# Antibody Fv designs against a (2Fe-2S)-binding protein

The target is a (2Fe-2S)-binding protein from Betaproteobacteria.

Target sequence: MSEPRVFTMTVEPGGDVVEVQPGATLLEAAWRAGLSLPRSCRNGTCRTCMCRLRSGEVAYRIDWPGLTAEEKADGWILPCVAVARSDVVIHQPEAKPREPENRPARSRGF

Starting Fv, numbered sequentially along each chain: VH: QITLKESGPTLVKPTQTLTLTCTVSGFSLTKYEVHWIRQPPGKALEWLGVIYANGRTGYNAAFMSRLTITKDNSKNQVVLTMNNMDPVDTATYYCARIDPKTSMLAYWGQGTLVTVSS VL: DIQMTQSPSSLSASVGDRVTITCKASQDVKFMLAWYQQKPGKAPKLLIYDAKKRATGVPDRFSGSGYGTDFTFTISSLQPEDIATYFCQQAYLLPYTFGQGTKLEIK

Co-folded model of the target and the binder:
Amino acid sequence: MSEPRVFTMTVEPGGDVVEVQPGATLLEAAWRAGLSLPRSCRNGTCRTCMCRLRSGEVAYRIDWPGLTAEEKADGWILPCVAVARSDVVIHQPEAKPREPENRPARSRGF
Amino acid sequence: QITLKESGPTLVKPTQTLTLTCTVSGFSLTKYEVHWIRQPPGKALEWLGVIYANGRTGYNAAFMSRLTITKDNSKNQVVLTMNNMDPVDTATYYCARIDPKTSMLAYWGQGTLVTVSS
Amino acid sequence: DIQMTQSPSSLSASVGDRVTITCKASQDVKFMLAWYQQKPGKAPKLLIYDAKKRATGVPDRFSGSGYGTDFTFTISSLQPEDIATYFCQQAYLLPYTFGQGTKLEIK
Repeated sequence: MSEPRVFTMTVEPGGDVVEVQPGATLLEAAWRAGLSLPRSCRNGTCRTCMCRLRSGEVAYRIDWPGLTAEEKADGWILPCVAVARSDVVIHQPEAKPREPENRPARSRGF
Repeated sequence: QITLKESGPTLVKPTQTLTLTCTVSGFSLTKYEVHWIRQPPGKALEWLGVIYANGRTGYNAAFMSRLTITKDNSKNQVVLTMNNMDPVDTATYYCARIDPKTSMLAYWGQGTLVTVSS
Repeated sequence: DIQMTQSPSSLSASVGDRVTITCKASQDVKFMLAWYQQKPGKAPKLLIYDAKKRATGVPDRFSGSGYGTDFTFTISSLQPEDIATYFCQQAYLLPYTFGQGTKLEIK
């Protein structure tokens, strides 16, 4: 068996480049690198994470990602359940720097 | 309304450095990337490079040794600097932005013709 | 870099004619293919994105098709205002690359 390869994900238009470890979803890789992508269910059914794949290839951690055949053909992906099969470029204008998740109610000082 | 407008010199001598400014309005440079593209007279468009919202740049390898793209977010300006100009660099220079709906370059400046000659 | 080869380089047609322009990519760009119209002295105007989708405000007579490496742009019934140069562009990988253009004239 060949060894899994670490790929990169470029997130446009923001310009972030993150490493995608073997077996990690695009969402997990972004989070680990300090980048928050849209998410809700994290299981591929609610489509909140849906964005366009400009280049590269993905595979899915699940058998039936919540995309129609037309959406897949049009380059839509679900980063919450997609793993990289190459370097990828995605278009996600809603990407933003991750804020600390585990905080007291007033940890942001406001 | 989203607009982009290129400005700078229209005539540059060989070996000189070209500096062009793209002034934008209707969107924030902290949220959108800007691309530079040029078109030599009668020839195909050539993509030069991009500056992303976070300031990271990407350049066409054919130009990367002499090309720098910078920006000032507060002034709504993106600046193209190209060193060591040559007559073959004569072209109309455009700045442009992606439309998120199409993921394509849909907002273009009017372009500025830069002639490189002695 | 991905080379975009466009044909024909020029063509003349009559008002009402069907016009077809082709574009071939040197490698698979999926559907990440756009068609632009450019009139003299003006910036390119996006007509077709994702190989087949019309941009906002683009008349129905403009259409595109294709996937992978072979793409076709069609004007179903040529109008006088369609005199322009038309370019394809792949948007799959940077650097973006463009076809050399097709200059369309009315007979």

All structures and changes in binding here are predictions, not measurements.

## Phenylalanine in place of L:Lys53

L:Lys53 forms a salt bridge with Asp74 and lies near Arg52 (H: and L: mark the binder's heavy and light chains; target residues have no prefix). Phenylalanine here is predicted to weaken binding greatly. No reliable pose emerges, but losing the charge that pairs with Asp74 is a likely cause.

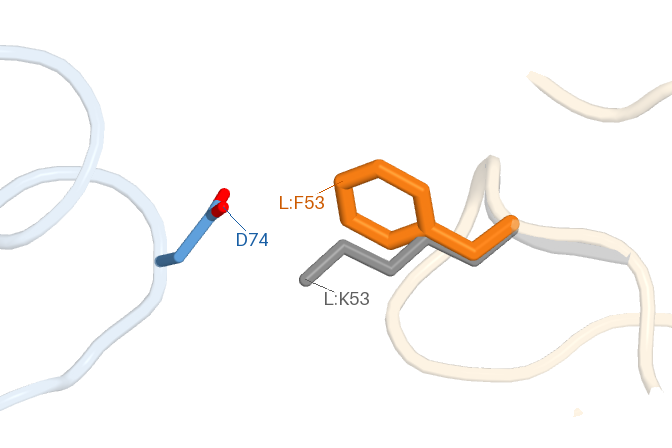
Phenylalanine (orange) in place of L:Lys53 (gray), overlaid on the parent's pose beside the target's Asp74 (blue). These views use one predicted model apiece and draw its polar contacts as dashes; the description keeps to bonds found in a majority of the models.

## Arginine in place of H:Tyr52

H:Tyr52, in CDR-H2, hydrogen-bonds to Glu12 and lies along Glu12 to Gly15. The predicted effect of arginine is strongly unfavorable. The complex cannot be modelled with confidence; this glycine-rich turn may need a flat ring against it.

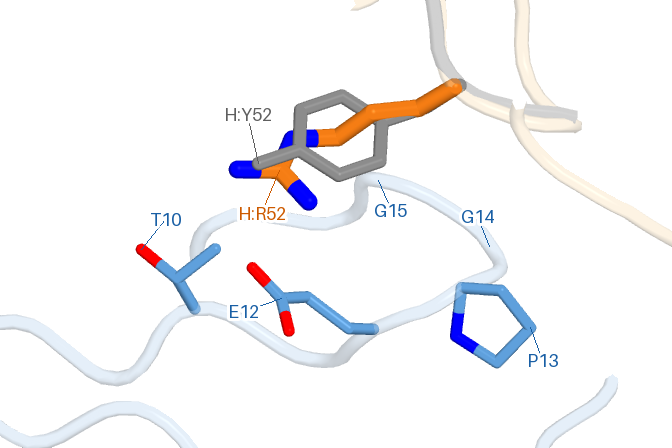
Arginine in place of H:Tyr52, overlaid on the parent's pose near Glu12 to Gly15.

## Arginine in place of L:Phe31

L:Phe31, in CDR-L1, rests against Ala73, Asp74 and Gly75. With arginine, computed binding is much higher. The new residue keeps contact with Asp74 and hydrogen-bonds to the backbones of Leu53 and Asp74, which apparently outweighs the nearby positive charge of Arg52. This design becomes the parent sequence.

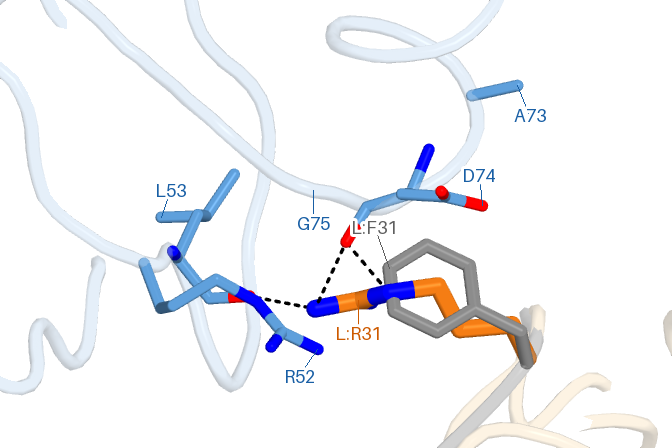
Arginine in place of L:Phe31, with Arg52, Leu53 and Asp74.

## Valine in place of H:Tyr32

H:Tyr32, in CDR-H1, only grazes Pro13. With valine, the Fv should bind far less avidly than the parent sequence. Valine also grazes Pro13, but H:Arg56 loses its bond to Gly15, and L:Met32 and L:Ala91 lose contacts with Arg54. The ring may help position the wider binding surface.

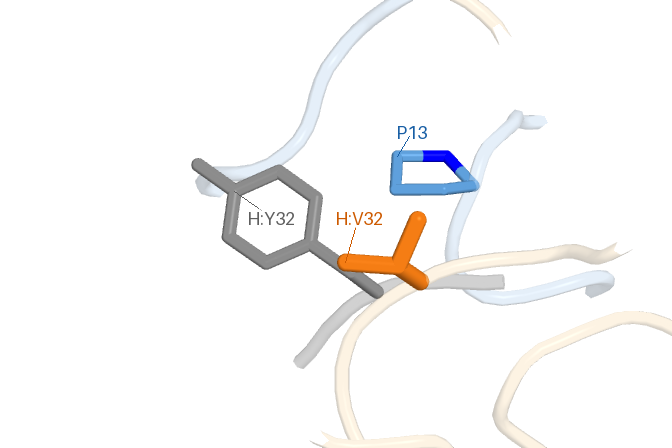
Valine in place of H:Tyr32, beside Pro13.

## Glutamine in place of H:Tyr52

In the current parent sequence, H:Tyr52 hydrogen-bonds to Glu12 and contacts Glu12 and Gly15. With glutamine, predicted binding goes down sharply. No dependable pose results, and hydrogen-bonding ability alone seems a poor substitute for the ring.

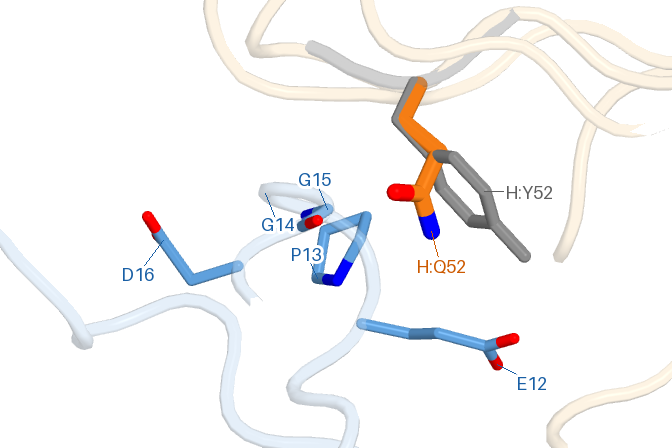
Glutamine in place of H:Tyr52, overlaid on the parent's pose near Glu12 to Asp16.

## Arginine in place of H:Tyr52, with L:Arg31 present

Arginine again replaces the tyrosine lying against Glu12 and Gly15. It seems to diminish modelled affinity severely. The pose is again uncertain, suggesting that a charge complementary to Glu12 cannot make up for tyrosine's packing.

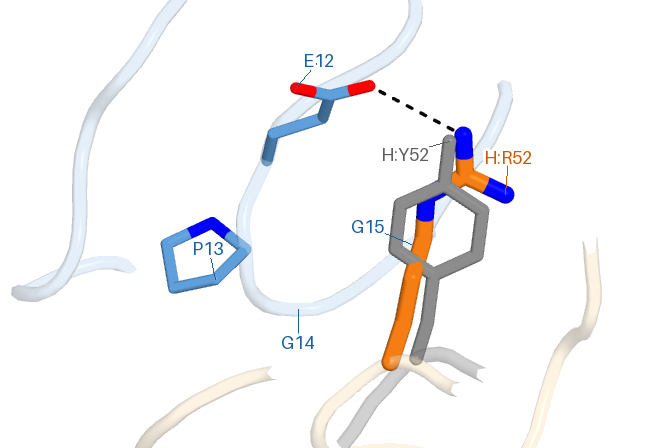
Arginine in place of H:Tyr52, with Glu12 to Gly15.

## Aspartate in place of H:Pro100

H:Pro100, in CDR-H3, has no consistent contact with the target. Aspartate improves predicted binding and is carried forward. It hydrogen-bonds to His91 and touches Pro93, while L:Tyr92 gains contact with Arg54. Giving His91 a polar partner plausibly explains the gain.

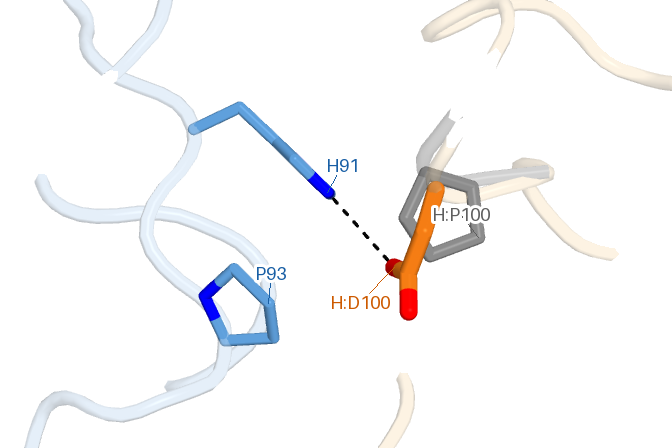
Aspartate in place of H:Pro100, with His91 and Pro93.

## Valine in place of H:Ile98, arginine in place of L:Tyr92

H:Ile98 brushes Arg54 and His91, while L:Tyr92 lies against Arg54 and Ser55 and bonds to the Gly56 backbone. The pair's computed effect is strongly unfavorable. Valine keeps the faint contacts, but arginine holds only Ser55. Bonds from L:Ala91 to Arg54 and L:Arg31 to Leu53 vanish, despite gains elsewhere. Positive charge near Arg54 may be responsible, though neither edit is tested alone.

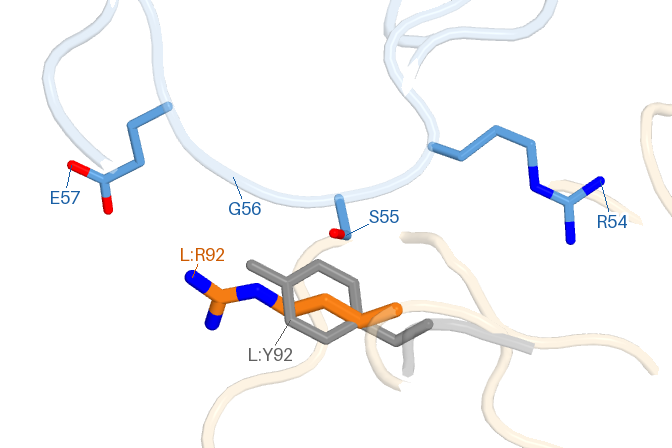
Arginine in place of L:Tyr92, with Arg54 to Glu57.

## Leucine in place of H:Asn54

H:Asn54 fits against Gly14 and Gly15 and hydrogen-bonds to both backbones. With leucine, expected binding is much lower. No trustworthy pose is found, perhaps because leucine's side chain cannot satisfy these exposed peptide groups.

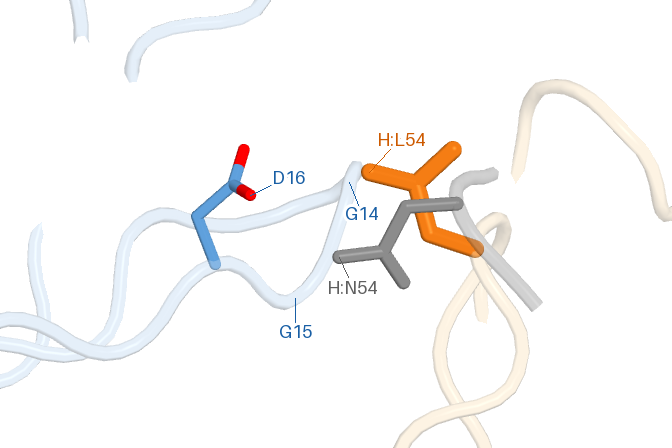
Leucine in place of H:Asn54, with Gly14 to Asp16.

## Valine in place of L:Tyr96

L:Tyr96, in CDR-L3, makes only glancing contact with Glu12 and Arg54. The valine design should bind far less avidly than the parent sequence. Its pose is unresolved, and such faint contacts do not explain the loss.

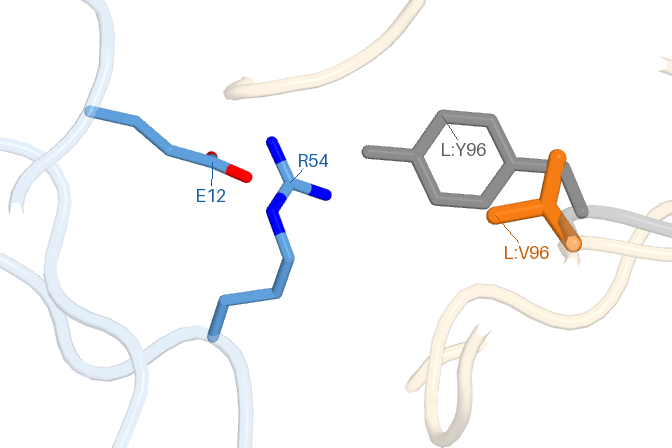
Valine in place of L:Tyr96, overlaid on the parent's pose near Glu12 and Arg54.

## Glycine in place of H:Glu33, histidine in place of H:Asn54

H:Glu33 leans on Pro13, and H:Asn54 bonds to Gly14 and Gly15. With both edits, predicted binding goes down. Glycine scarcely reaches Pro13. Histidine keeps the main-chain bond to Gly14 and adds a bond to Asp16, but loses asparagine's side-chain bonds to the turn. Either edit could loosen the fit.

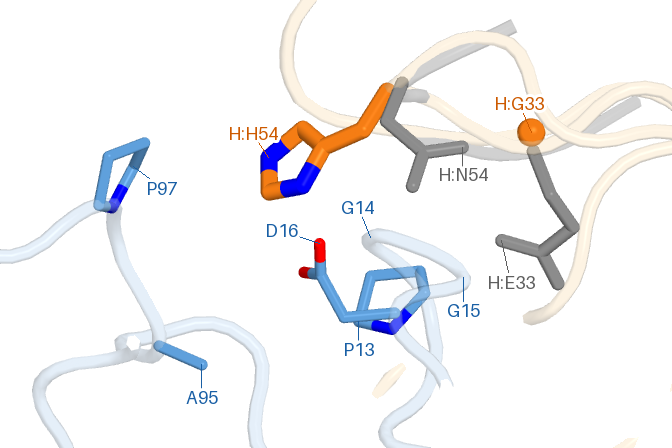
Glycine in place of H:Glu33 and histidine in place of H:Asn54, with Pro13 to Asp16.

## Leucine in place of H:Ser103, glycine in place of L:Ala91

Both original residues hydrogen-bond to Arg54 through their backbones. Together the edits seem to enhance computed affinity, and both join the parent sequence. Those bonds persist, leucine settles against Arg52 and His91, and the H:Lys101 backbone gains a bond to Arg52, although H:Asp100 leaves Pro93. Added nonpolar contact may help, but the edits' contributions cannot be separated.

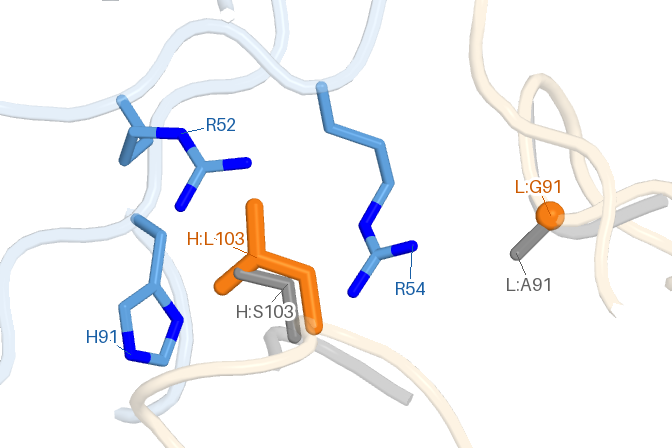
Leucine in place of H:Ser103 and glycine in place of L:Ala91, with Arg52, Arg54 and His91.

## Serine in place of H:Asp100

H:Asp100 hydrogen-bonds to His91. Serine has essentially no effect on predicted binding, and aspartate stays. Serine also bonds to His91, and its backbone bonds to Arg52, so negative charge appears unnecessary here.

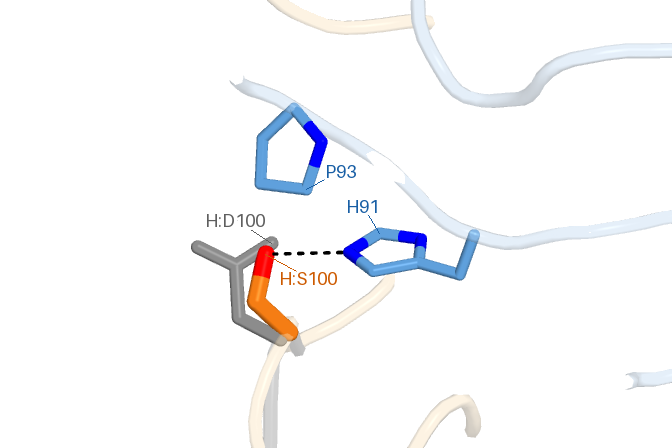
Serine in place of H:Asp100, with His91 and Pro93.

## Aspartate in place of L:Met32

L:Met32, in CDR-L1, lies against Arg54. The modelled effect of aspartate is strongly unfavorable. No clear pose emerges; a short, charged side chain probably cannot reproduce methionine's packing, even beside an arginine.

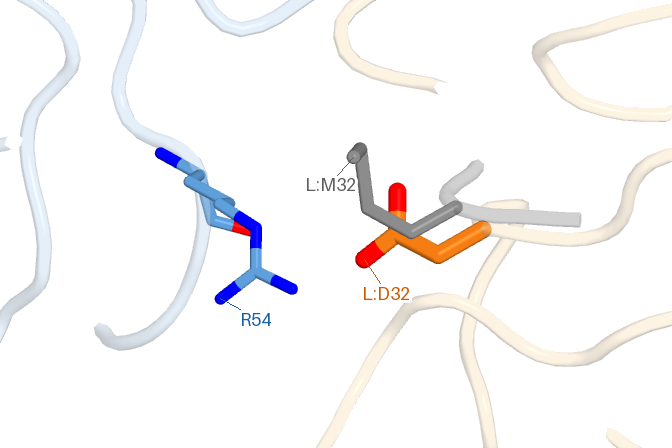
Aspartate in place of L:Met32, beside Arg54.

## Valine in place of H:Tyr52, serine in place of L:Arg31

H:Tyr52 contacts Glu12 and Gly15, while L:Arg31 bonds to the Leu53 and Asp74 backbones. For this pair, predicted binding is much lower. The Fv cannot be placed reliably, and either shorter side chain may fail to reach its partners.

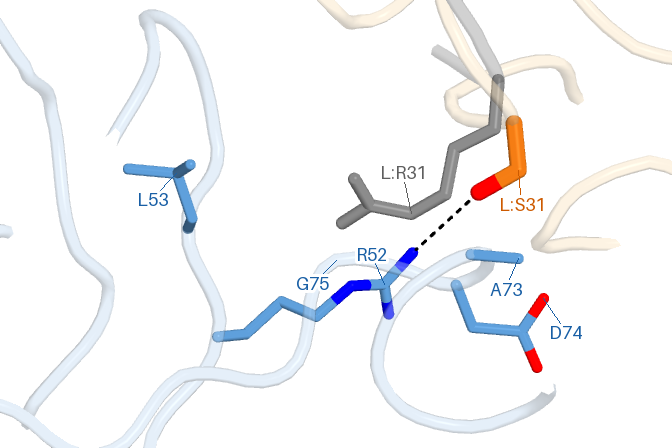
Serine in place of L:Arg31, with Arg52, Leu53 and Asp74.

## Tryptophan in place of H:Tyr52, lysine in place of L:Met32

The tyrosine rests on Glu12 and Gly15, and the methionine on Arg54. This design should bind less avidly than the parent sequence. Tryptophan covers Glu12 to Gly15 and bonds to Glu12, and lysine still contacts Arg54, but L:Arg31 loses its bond to Leu53. Repulsion between lysine and Arg54 could be the cost, as could the larger ring.

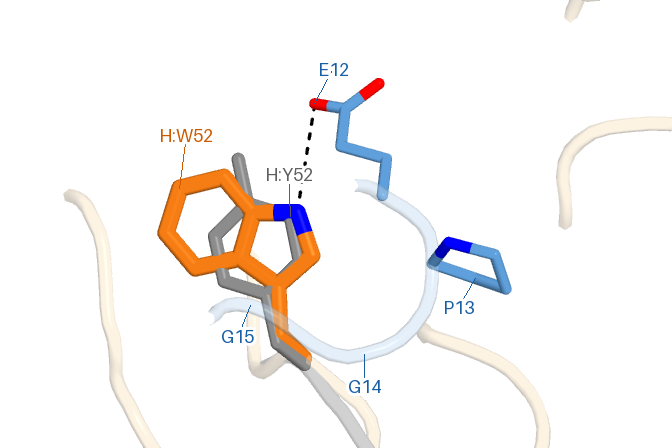
Tryptophan in place of H:Tyr52, with Glu12 to Gly15.

## Histidine in place of H:Tyr32, glutamate in place of L:Met32

H:Tyr32 now sits against Pro13, and L:Met32 against Arg54. With both edits, computed binding goes down steeply. Glutamate forms salt bridges with Arg52 and Arg54, yet histidine hardly meets Pro13, and H:Glu33, H:Asn54 and H:Lys101 lose contacts. The bridges apparently fail to offset a loosened heavy chain or the cost of burying charge.

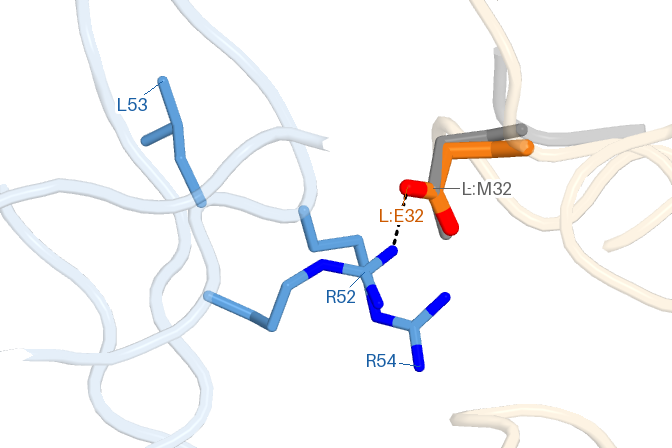
Glutamate in place of L:Met32, with Arg52 to Arg54.

## Lysine in place of H:Arg56, valine in place of L:Ala55

H:Arg56 bonds to the Gly15 backbone and touches Val17, while L:Ala55 has no lasting target contact. The pair seems to leave predicted affinity intact, and the parent sequence stays. Lysine only skims Gly15 and Val17, and valine gains no steady contact. Arginine's contacts may be dispensable, or offset by a regained bond from H:Tyr52 to Glu12.

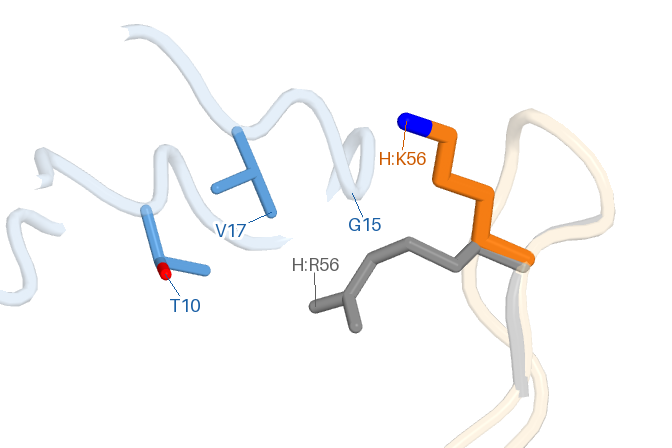
Lysine in place of H:Arg56, with Thr10, Gly15 and Val17.

## The resulting design and what the predictions favor

The best design carries arginine in place of L:Phe31, aspartate in place of H:Pro100, leucine in place of H:Ser103 and glycine in place of L:Ala91. It is predicted to bind far better than the start, with a confidently modelled interface.

Final Fv: VH: QITLKESGPTLVKPTQTLTLTCTVSGFSLTKYEVHWIRQPPGKALEWLGVIYANGRTGYNAAFMSRLTITKDNSKNQVVLTMNNMDPVDTATYYCARIDDKTLMLAYWGQGTLVTVSS VL: DIQMTQSPSSLSASVGDRVTITCKASQDVKRMLAWYQQKPGKAPKLLIYDAKKRATGVPDRFSGSGYGTDFTFTISSLQPEDIATYFCQQGYLLPYTFGQGTKLEIK

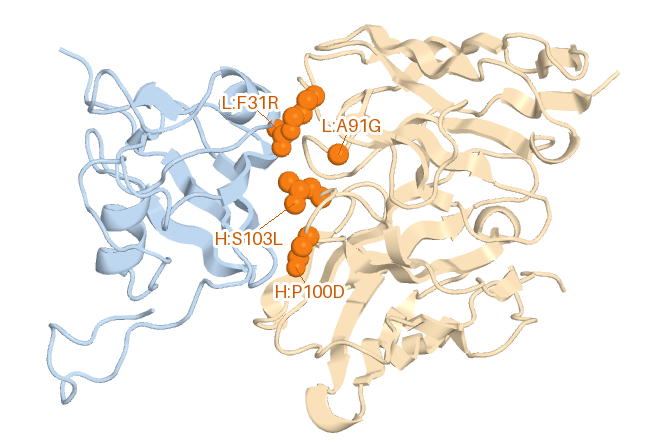
The final complex, with the target pale blue, the binder pale orange and the changed side chains as orange spheres.

Along the turn from Glu12 to Gly15, the predictions favor tyrosine at H:32 and H:52, and asparagine at H:54 to bond with the exposed backbone. Near Asp74, they favor long, basic side chains: arginine at L:31 for backbone hydrogen bonds and lysine at L:53 for a salt bridge. Salt bridges also join L:Lys30 to Glu57 and L:Asp50 to Arg52, though no edit tests them.

His91 suits a small polar residue at H:100, either aspartate or serine, while leucine at H:103 is favored together with glycine at L:91. Around Arg54, the predictions prefer backbone hydrogen bonds, methionine at L:32 and tyrosine at L:92 and L:96. They argue against shrinking the interface tyrosines, even those with little direct contact, and against trading packing at H:52 or L:32 for a charge that merely looks complementary.